# Editing a minibinder against a Gulosibacter alpha/beta hydrolase

Target, an alpha/beta hydrolase from Gulosibacter (possibly one domain of it): MTTLHTISPTGLRGGPTLLLLHGFGANEQDLFGLISPLDVPPNWDILSIRAPLPVPQMTGAAWFPFDAKTKRGHISEELDALDDEAIAKSLELLLATLDEKLPKGKIVPIGFSQGAVMAAELMRARPERVPAAVLLSGFVLPTEKSSVESDQRLTELDCPVFFGWGEQDDSSISRAAFKLTEEWLRTHTRATIHRYPELGHEVSMEELRDVRGFLEGIHVR

Starting design, a 64-residue minibinder: MMTREEFIEKQYKLFKKHMNGEITLEEFEKAIKKVKEEYQKQNPNYVDVNGQYEAVMKRWKAEQ

This is the structural model for those sequences.
Amino acid sequence: MTTLHTISPTGLRGGPTLLLLHGFGANEQDLFGLISPLDVPPNWDILSIRAPLPVPQMTGAAWFPFDAKTKRGHISEELDALDDEAIAKSLELLLATLDEKLPKGKIVPIGFSQGAVMAAELMRARPERVPAAVLLSGFVLPTEKSSVESDQRLTELDCPVFFGWGEQDDSSISRAAFKLTEEWLRTHTRATIHRYPELGHEVSMEELRDVRGFLEGIHVR
Amino acid sequence: MMTREEFIEKQYKLFKKHMNGEITLEEFEKAIKKVKEEYQKQNPNYVDVNGQYEAVMKRWKAEQ
Repeated sequence: MTTLHTISPTGLRGGPTLLLLHGFGANEQDLFGLISPLDVPPNWDILSIRAPLPVPQMTGAAWFPFDAKTKRGHISEELDALDDEAIAKSLELLLATLDEKLPKGKIVPIGFSQGAVMAAELMRARPERVPAAVLLSGFVLPTEKSSVESDQRLTELDCPVFFGWGEQDDSSISRAAFKLTEEWLRTHTRATIHRYPELGHEVSMEELRDVRGFLEGIHVR
Repeated sequence: MMTREEFIEKQYKLFKKHMNGEITLEEFEKAIKKVKEEYQKQNPNYVDVNGQYEAVMKRWKAEQ
């Protein structure tokens, strides 16, 4: 049985679950600082999952390999450099982990960077389980690169999605990739999109207040 | 006041020391924690999600 390492500061009590998905080189505790500012209802559970690929130089993990030499500025080259097999494998492991830890109930994934890519893929794979998603400084795979065969059901459900990114983001994610993500989300989800003019590849308290407002508007049973 | 660029640069210098064997992984993690604490005090809007790790790794790989 191949599943990922998890921790739950609340324990798993059968409530709706806020699922934390960390970024490159981080770990399963990395997004704990988001919990208090988000102020989710007390009956929600919190679950955090460690990505499968070790990054031993930083004591953390990754969902898919990082390629620092990819030329940015041409979206086709950026897409060609994606390790879609690694992303598909990580999704497979994520889904197996959720089947074990959360066999029933609603899941609200919140992810940063690579974790946001995984949150989007989870939403696409299990749209009936995901009443809302929060994507921070990440991107969505184009249809041809995703292992999920169809986005028809996701589109029918009109899933609320928060997408935030910084206009000063200097990561491997290009401005074109962020803009294509905005476009994809507008056509497949009920997107709430925020661009933060002073933000880099990071999260701010301003953004977390916007996420809190978004989550307060979501009905989860 | 420490800028985001200075924050990344301080972390990159510590990362290089670790990769060159000058400090252990444990020493590296402890030193990074202090840099983050200093940055947080000067930047109250900052939320620690380690977004700078991609920039640090990018610089390291480019110099190899």

The site consists mostly of target loops. The binder's first two helices meet the target's Gln57 to Thr59, the following loop runs along target Val203 to Met205, and the third helix faces target Phe24, Phe66 and Ser172. Every structure here is computed, and every outcome is inferred from those predictions without any measurement.

## Round 1: L25I, N45E, M57Y, K61F

Leu25 rests on target Thr59, Asn45 hydrogen-bonds to the target backbone at Met205 and Glu206, Met57 touches target Phe24, Gln57, Met58 and Phe66, and Lys61 contacts target Phe66 and Ala68. Predicted affinity rises, and the variant becomes the running best. Ile25 keeps its contact, while Glu45 adds a salt bridge to target Arg209. Tyr57 lies against the target's Phe24, Val55 and Phe66, and Phe61 against its Ala68. Aromatic rings plausibly suit this nonpolar patch, though no edit is tested alone.

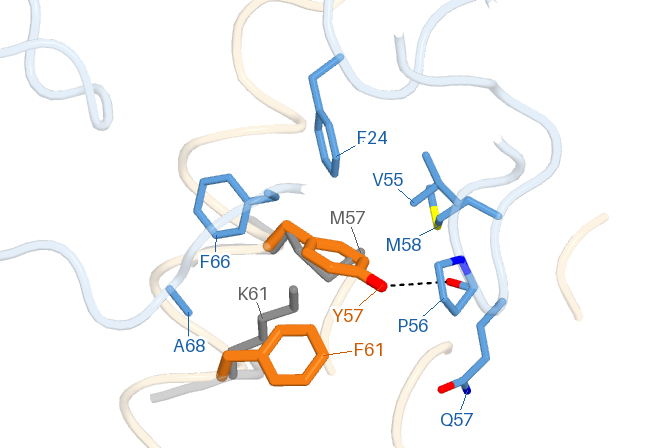
M57Y and K61F near target Phe24, Val55, Phe66 and Ala68, with old side chains gray, new ones orange and target residues blue. Here and below, any dashes link polar atoms that lie close in one sampled model; the text goes by what most predictions agree on, which may be fewer bonds.

## Round 2: M19F, A55V, A62E

Met19 contacts target Gln57, while neither alanine has a steady partner. The predicted effect is positive, and all three edits carry forward. Phe19 covers target Gln57 and Met58, the binder's Val55 reaches target Asp170, and Glu62 only grazes the target. Binder Arg4 also gains a salt bridge to Asp170. Greater burial may explain the gain.

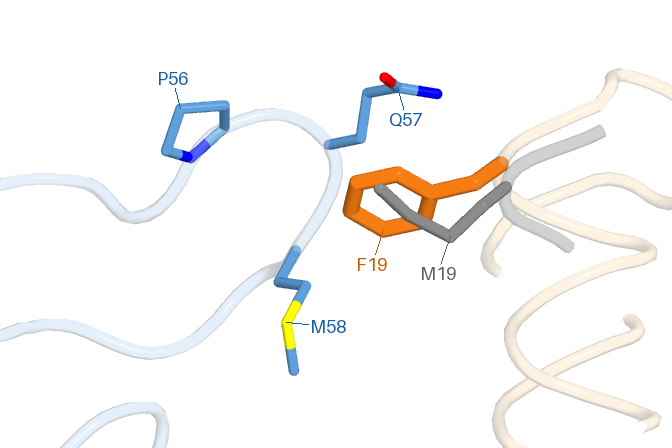
M19F beside target Pro56, Gln57 and Met58.

## Round 3: Q52R, E62D

Gln52 and Glu62 only brush target His201 and Ala68, respectively. The modelled interaction gets weaker, so the running best stands. Arg52 pairs with target Asp170, but binder Arg4 loses its own bridge to that residue, suggesting that the arginines compete. Asp62 remains peripheral.

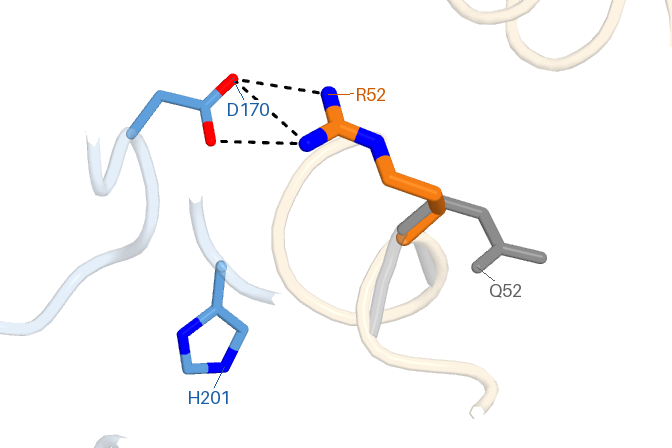
Q52R with target Asp170 and His201.

## Round 4: H18N, E29N, E45Y, E62N

His18 hydrogen-bonds to the backbone of target Gln57, and Glu29 to target Thr59. Glu45 contacts target Met205, Glu206 and Arg209, while Glu62 skims Ala68. A large predicted loss follows, and the edits are discarded. Asn18 and Asn29 have no steady partners, and Tyr45 retains only the backbone bond to Met205. Losing several polar links at once is the likely cause.

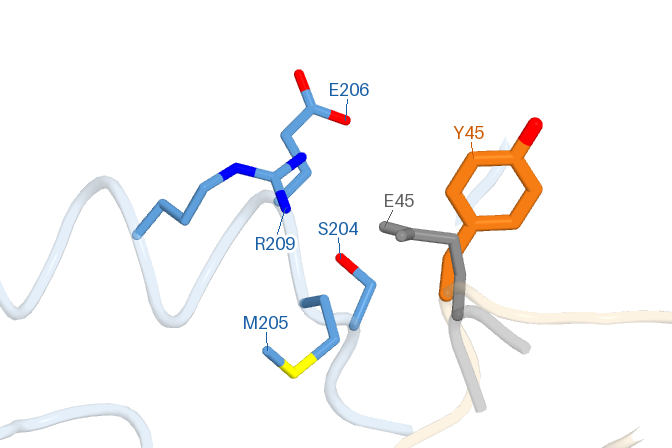
E45Y alongside target Met205, Glu206 and Arg209.

## Round 5: F19K, I25L

Phe19 covers target Gln57 and Met58, and Ile25 sits against target Thr59. Predicted affinity is essentially unchanged, and the running best stays. Lys19 trades packing for a hydrogen bond to Gln57, while Leu25 touches both Met58 and Thr59, perhaps compensating for the missing ring.

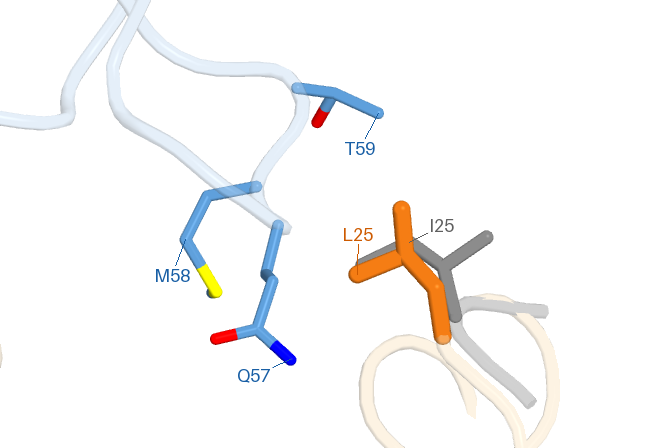
I25L next to target Gln57, Met58 and Thr59.

## Round 6: F15I, F19H, E54D, K58R

Both phenylalanines lean on target Met58. Glu54 hydrogen-bonds to target Ser113, Ser172 and His201, and Lys58 contacts target Phe66 and Ser171. The predicted effect is strongly negative, and nothing is kept. Ile15 and His19 largely let go of Met58. Asp54, a carbon shorter than glutamate, keeps Ser172 but misses Ser113 and His201, and Arg58 approaches the like charge of target Arg72. Any of these could contribute.

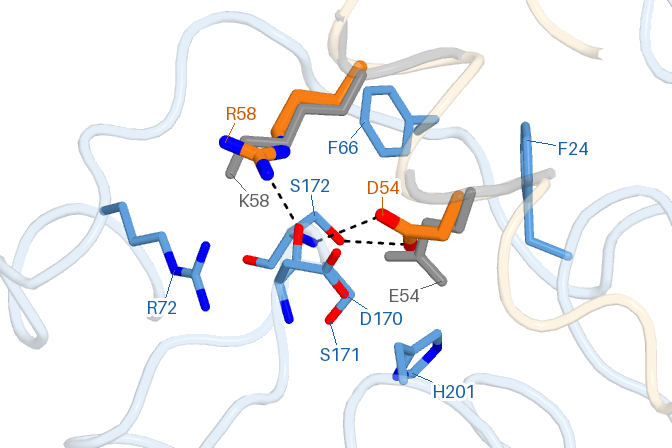
E54D and K58R among target Phe66, Arg72, Ser172 and His201.

## Round 7: R4N, E45K

Arg4 forms salt bridges with target Asp170 and Glu202, as Glu45 does with target Arg209. Predicted affinity falls, leaving the running best in place. Asn4 manages only a hydrogen bond to Glu202, and Lys45 only the backbone bond to target Met205. The lost charge pairing probably matters.

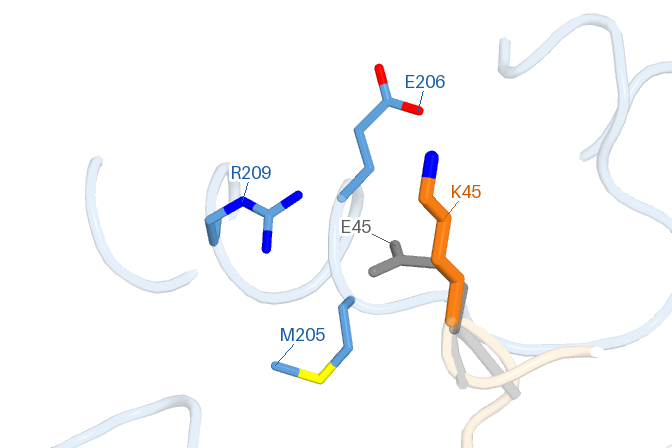
E45K near target Met205, Glu206 and Arg209.

## Round 8: V47L, K58E

Val47 nestles against target Val203, Ser204, Met205 and Leu208, while Lys58 lies on target Phe66 and bonds to the Ser171 backbone. The modelled interaction holds about level, and the edits are not adopted. Leu47 keeps only Met205 and Leu208. Glu58 gains a salt bridge to target Arg72 and hydrogen bonds to Ser172, but binder Glu45 loses its bridge to Arg209. Gains and losses may cancel.

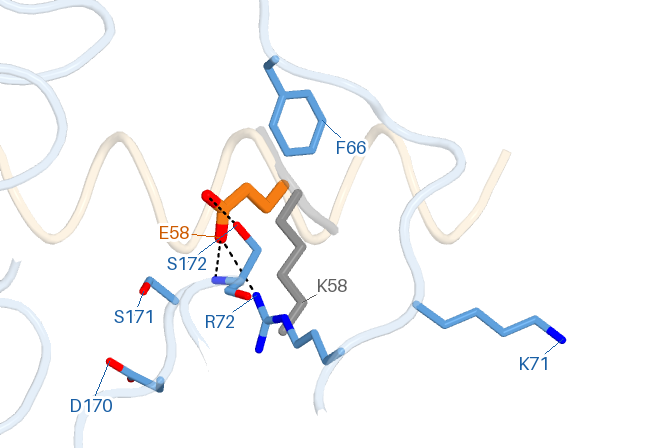
K58E with target Phe66, Arg72 and Ser172.

## Round 9: F19M, K58P

Phe19 contacts target Gln57 and Met58, and Lys58, in the third helix, contacts target Phe66 and Ser171. Predicted affinity drops sharply, and the variant is set aside. It cannot be placed reliably on the target, so its contacts are unknown. Proline is the likelier cause, since it disrupts helices and the starting design accommodates Met19.

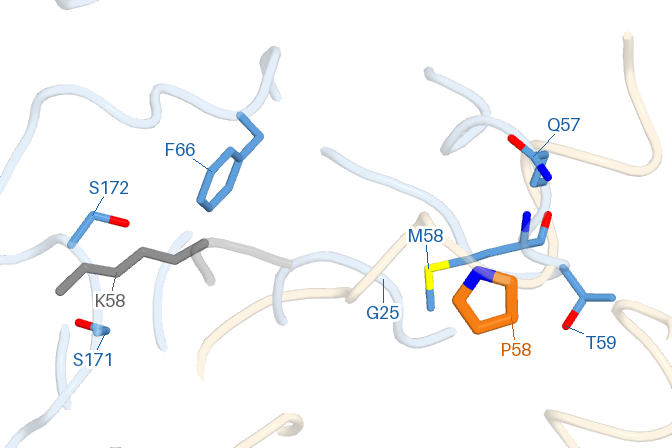
K58P laid onto the earlier design's pose, near target Phe66, Ser171 and Ser172.

## Round 10: H18S, E45F, G51I

His18 bonds to the backbone of target Gln57, Glu45 engages target Met205, Glu206 and Arg209, and Gly51 lightly touches target Phe112 and His201. The result is a large predicted loss, so the running best remains. Ser18 and Phe45 scarcely reach the target, and even the backbone bond to Met205 disappears. Ile51 meets Phe112, apparently too little to replace those hydrogen bonds.

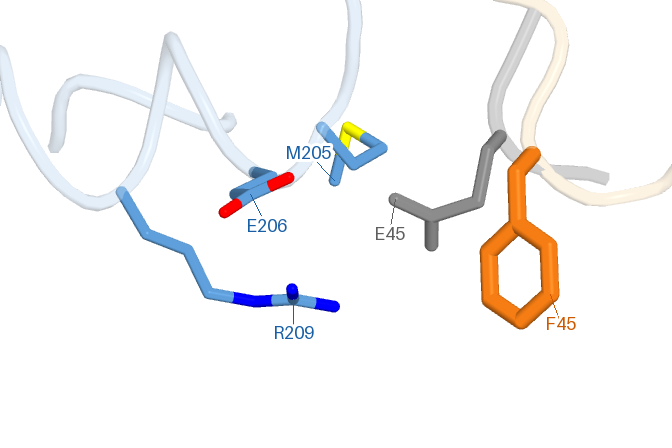
E45F beside target Met205, Glu206 and Arg209.

## Round 11: H18Y, E54Y

His18 holds the backbone of target Gln57, while Glu54 bonds to target Ser113, Ser172 and His201. The predicted effect is negative, and both edits are dropped. Tyr18 makes only glancing contact. Tyr54 packs broadly but hydrogen-bonds only to Ser172, suggesting that bulk is a poor substitute for these polar contacts.

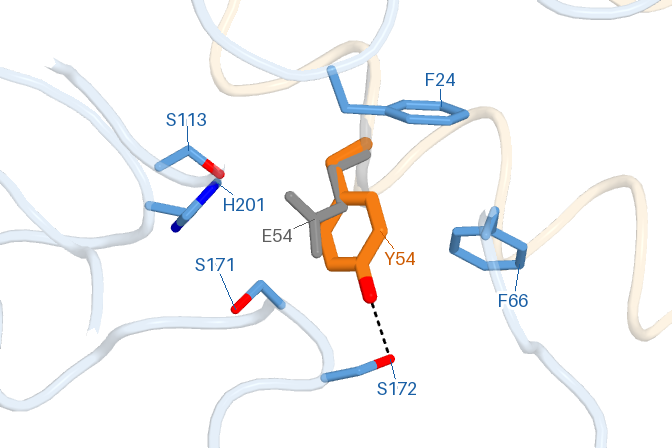
E54Y among target Phe24, Phe66, Ser113, Ser172 and His201.

## Round 12: F19L, E45L, N50Q, F61I

Phe19 lies on target Gln57 and Met58, Glu45 links to target Met205, Glu206 and Arg209, Asn50 bonds to target Asp30, and Phe61 covers target Ala68. The modelled interaction weakens, and the running best is retained. Gln50 and Ile61 keep their partners, but Leu19 misses Met58 and Leu45 merely rests on Met205. Binder His18 also loses its hydrogen bond. Lost polar contacts again offer a plausible reason.

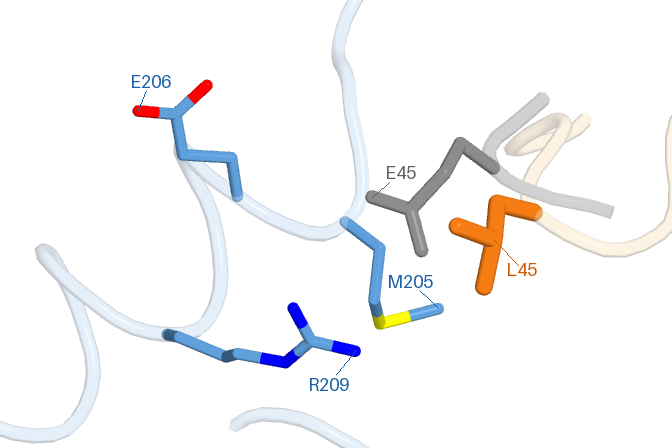
E45L near target Met205, Glu206 and Arg209.

## Round 13: E45N, Y53I

Glu45 bonds to the target backbone at Met205 and Glu206 and pairs with Arg209, while Tyr53 touches target Met58. There is a predicted gain, and this becomes the running best. Asn45, the starting residue, gives up the salt bridge but adds a hydrogen bond to the Met205 backbone. Ile53 fits against target Gly25 and Met58, and binder Ile25 now reaches Met58 too. Either closer packing or the extra bond could be responsible, and the Arg209 bridge appears dispensable.

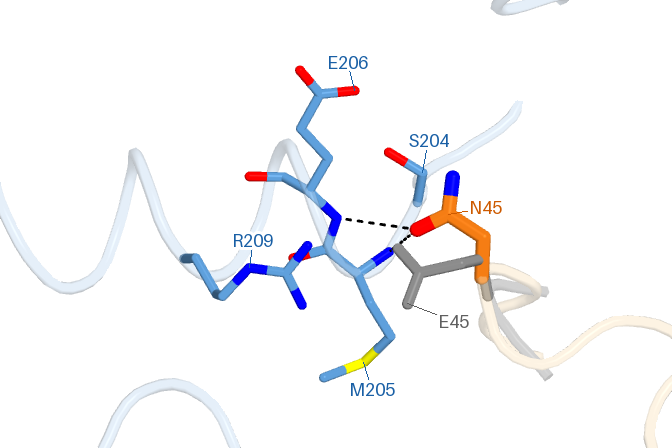
E45N alongside target Ser204, Met205, Glu206 and Arg209.

## Round 14: V55H, K58W

The binder's Val55 touches target Asp170, and Lys58 lies along target Phe66, Ser171 and Ser172. Predicted affinity falls, so neither edit survives. His55 hydrogen-bonds to Asp170 and Trp58 reaches target His74, but binder Arg4 loses its bridge to Asp170 and Glu54 its bond to Ser172. The larger side chains may disturb established contacts.

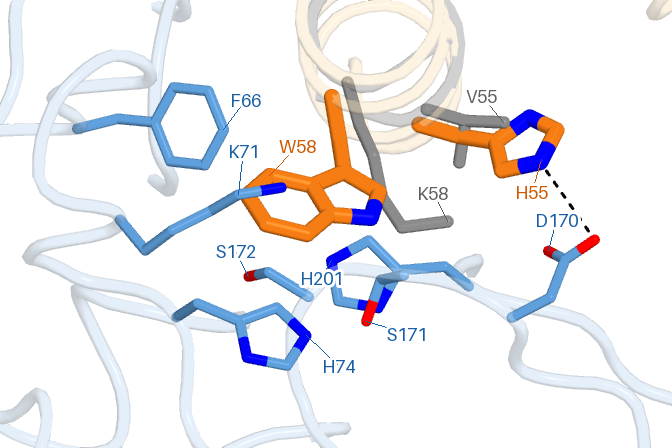
V55H and K58W with target Phe66, His74, Asp170 and Ser172.

## Round 15: R4L, N45D, D48H, V49L

Arg4 pairs with target Asp170 and Glu202, and Asn45 bonds to the target backbone at Met205 and Glu206. Asp48 grazes target Asp30, while Val49 sits among target Leu31, Phe112 and Val203. The modelled interaction gets much weaker, and the variant is rejected. Leu4 cannot form salt bridges, and Asp45 keeps only its backbone bond. His48 takes over the nonpolar pocket while Leu49 loses steady contact, suggesting that the loop has rearranged.

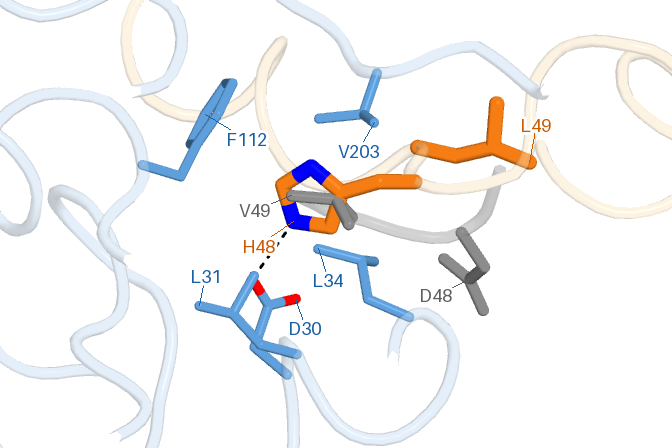
D48H and V49L near target Asp30, Leu31, Leu34, Phe112 and Val203.

## Round 16: K13E, F19M, I25L, I53Y

Lys13 has no steady partner, whereas Phe19, Ile25 and Ile53 all touch target Met58. The predicted effect is negative, and the running best holds. Glu13 stays clear of the target, and Leu25 and Tyr53 keep the same partners. Met19 and the unedited Phe28 lose Met58, so thinner packing there may contribute, though the contacts explain little else.

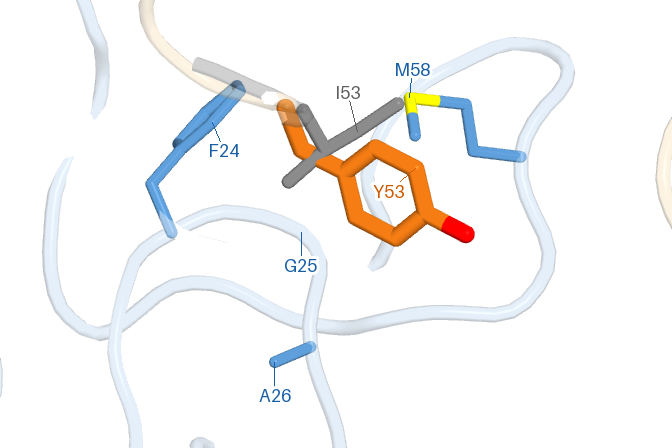
I53Y beside target Phe24, Gly25, Ala26 and Met58.

## The final design

The overall best comes from round 13 and carries M19F, L25I, Y53I, A55V, M57Y, K61F and A62E. Its interface is confidently modelled, and its predicted affinity is far above that of the start.

Final sequence: MMTREEFIEKQYKLFKKHFNGEITIEEFEKAIKKVKEEYQKQNPNYVDVNGQIEVVYKRWFEEQ

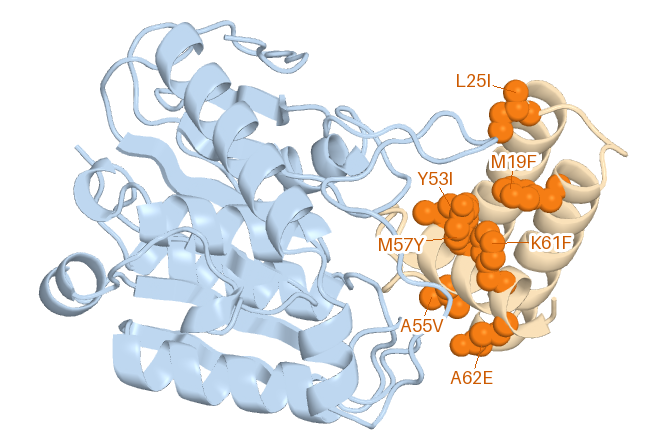
The final complex, with the target pale blue, the binder pale orange and side chains that differ from the start as orange spheres.

## What the target wants

Because edits come in groups, preferences at single positions remain inferences. The predictions favor nonpolar side chains around target Met58, supplied by binder Phe15, Phe19, Ile25, Phe28 and Ile53, and aromatic ones at binder positions 57 and 61, facing target Phe24, Phe66 and Ala68. Compact valines at 47 and 49 suit the surface around target Val203.

They also favor polar side chains of the proper reach: Arg4 for target Asp170 and Glu202, His18 for the backbone of target Gln57, Glu29 for target Thr59, and Glu54 for target Ser113, Ser172 and His201. Position 45 does best with asparagine or glutamate bonding to the target backbone at Met205 and Glu206, while position 58 appears to accept lysine or glutamate.

The predictions argue against proline in the third helix, hydrophobic or positive residues at 45, shorter or bulkier replacements for His18 and Glu54, and new partners for target Asp170 that displace binder Arg4.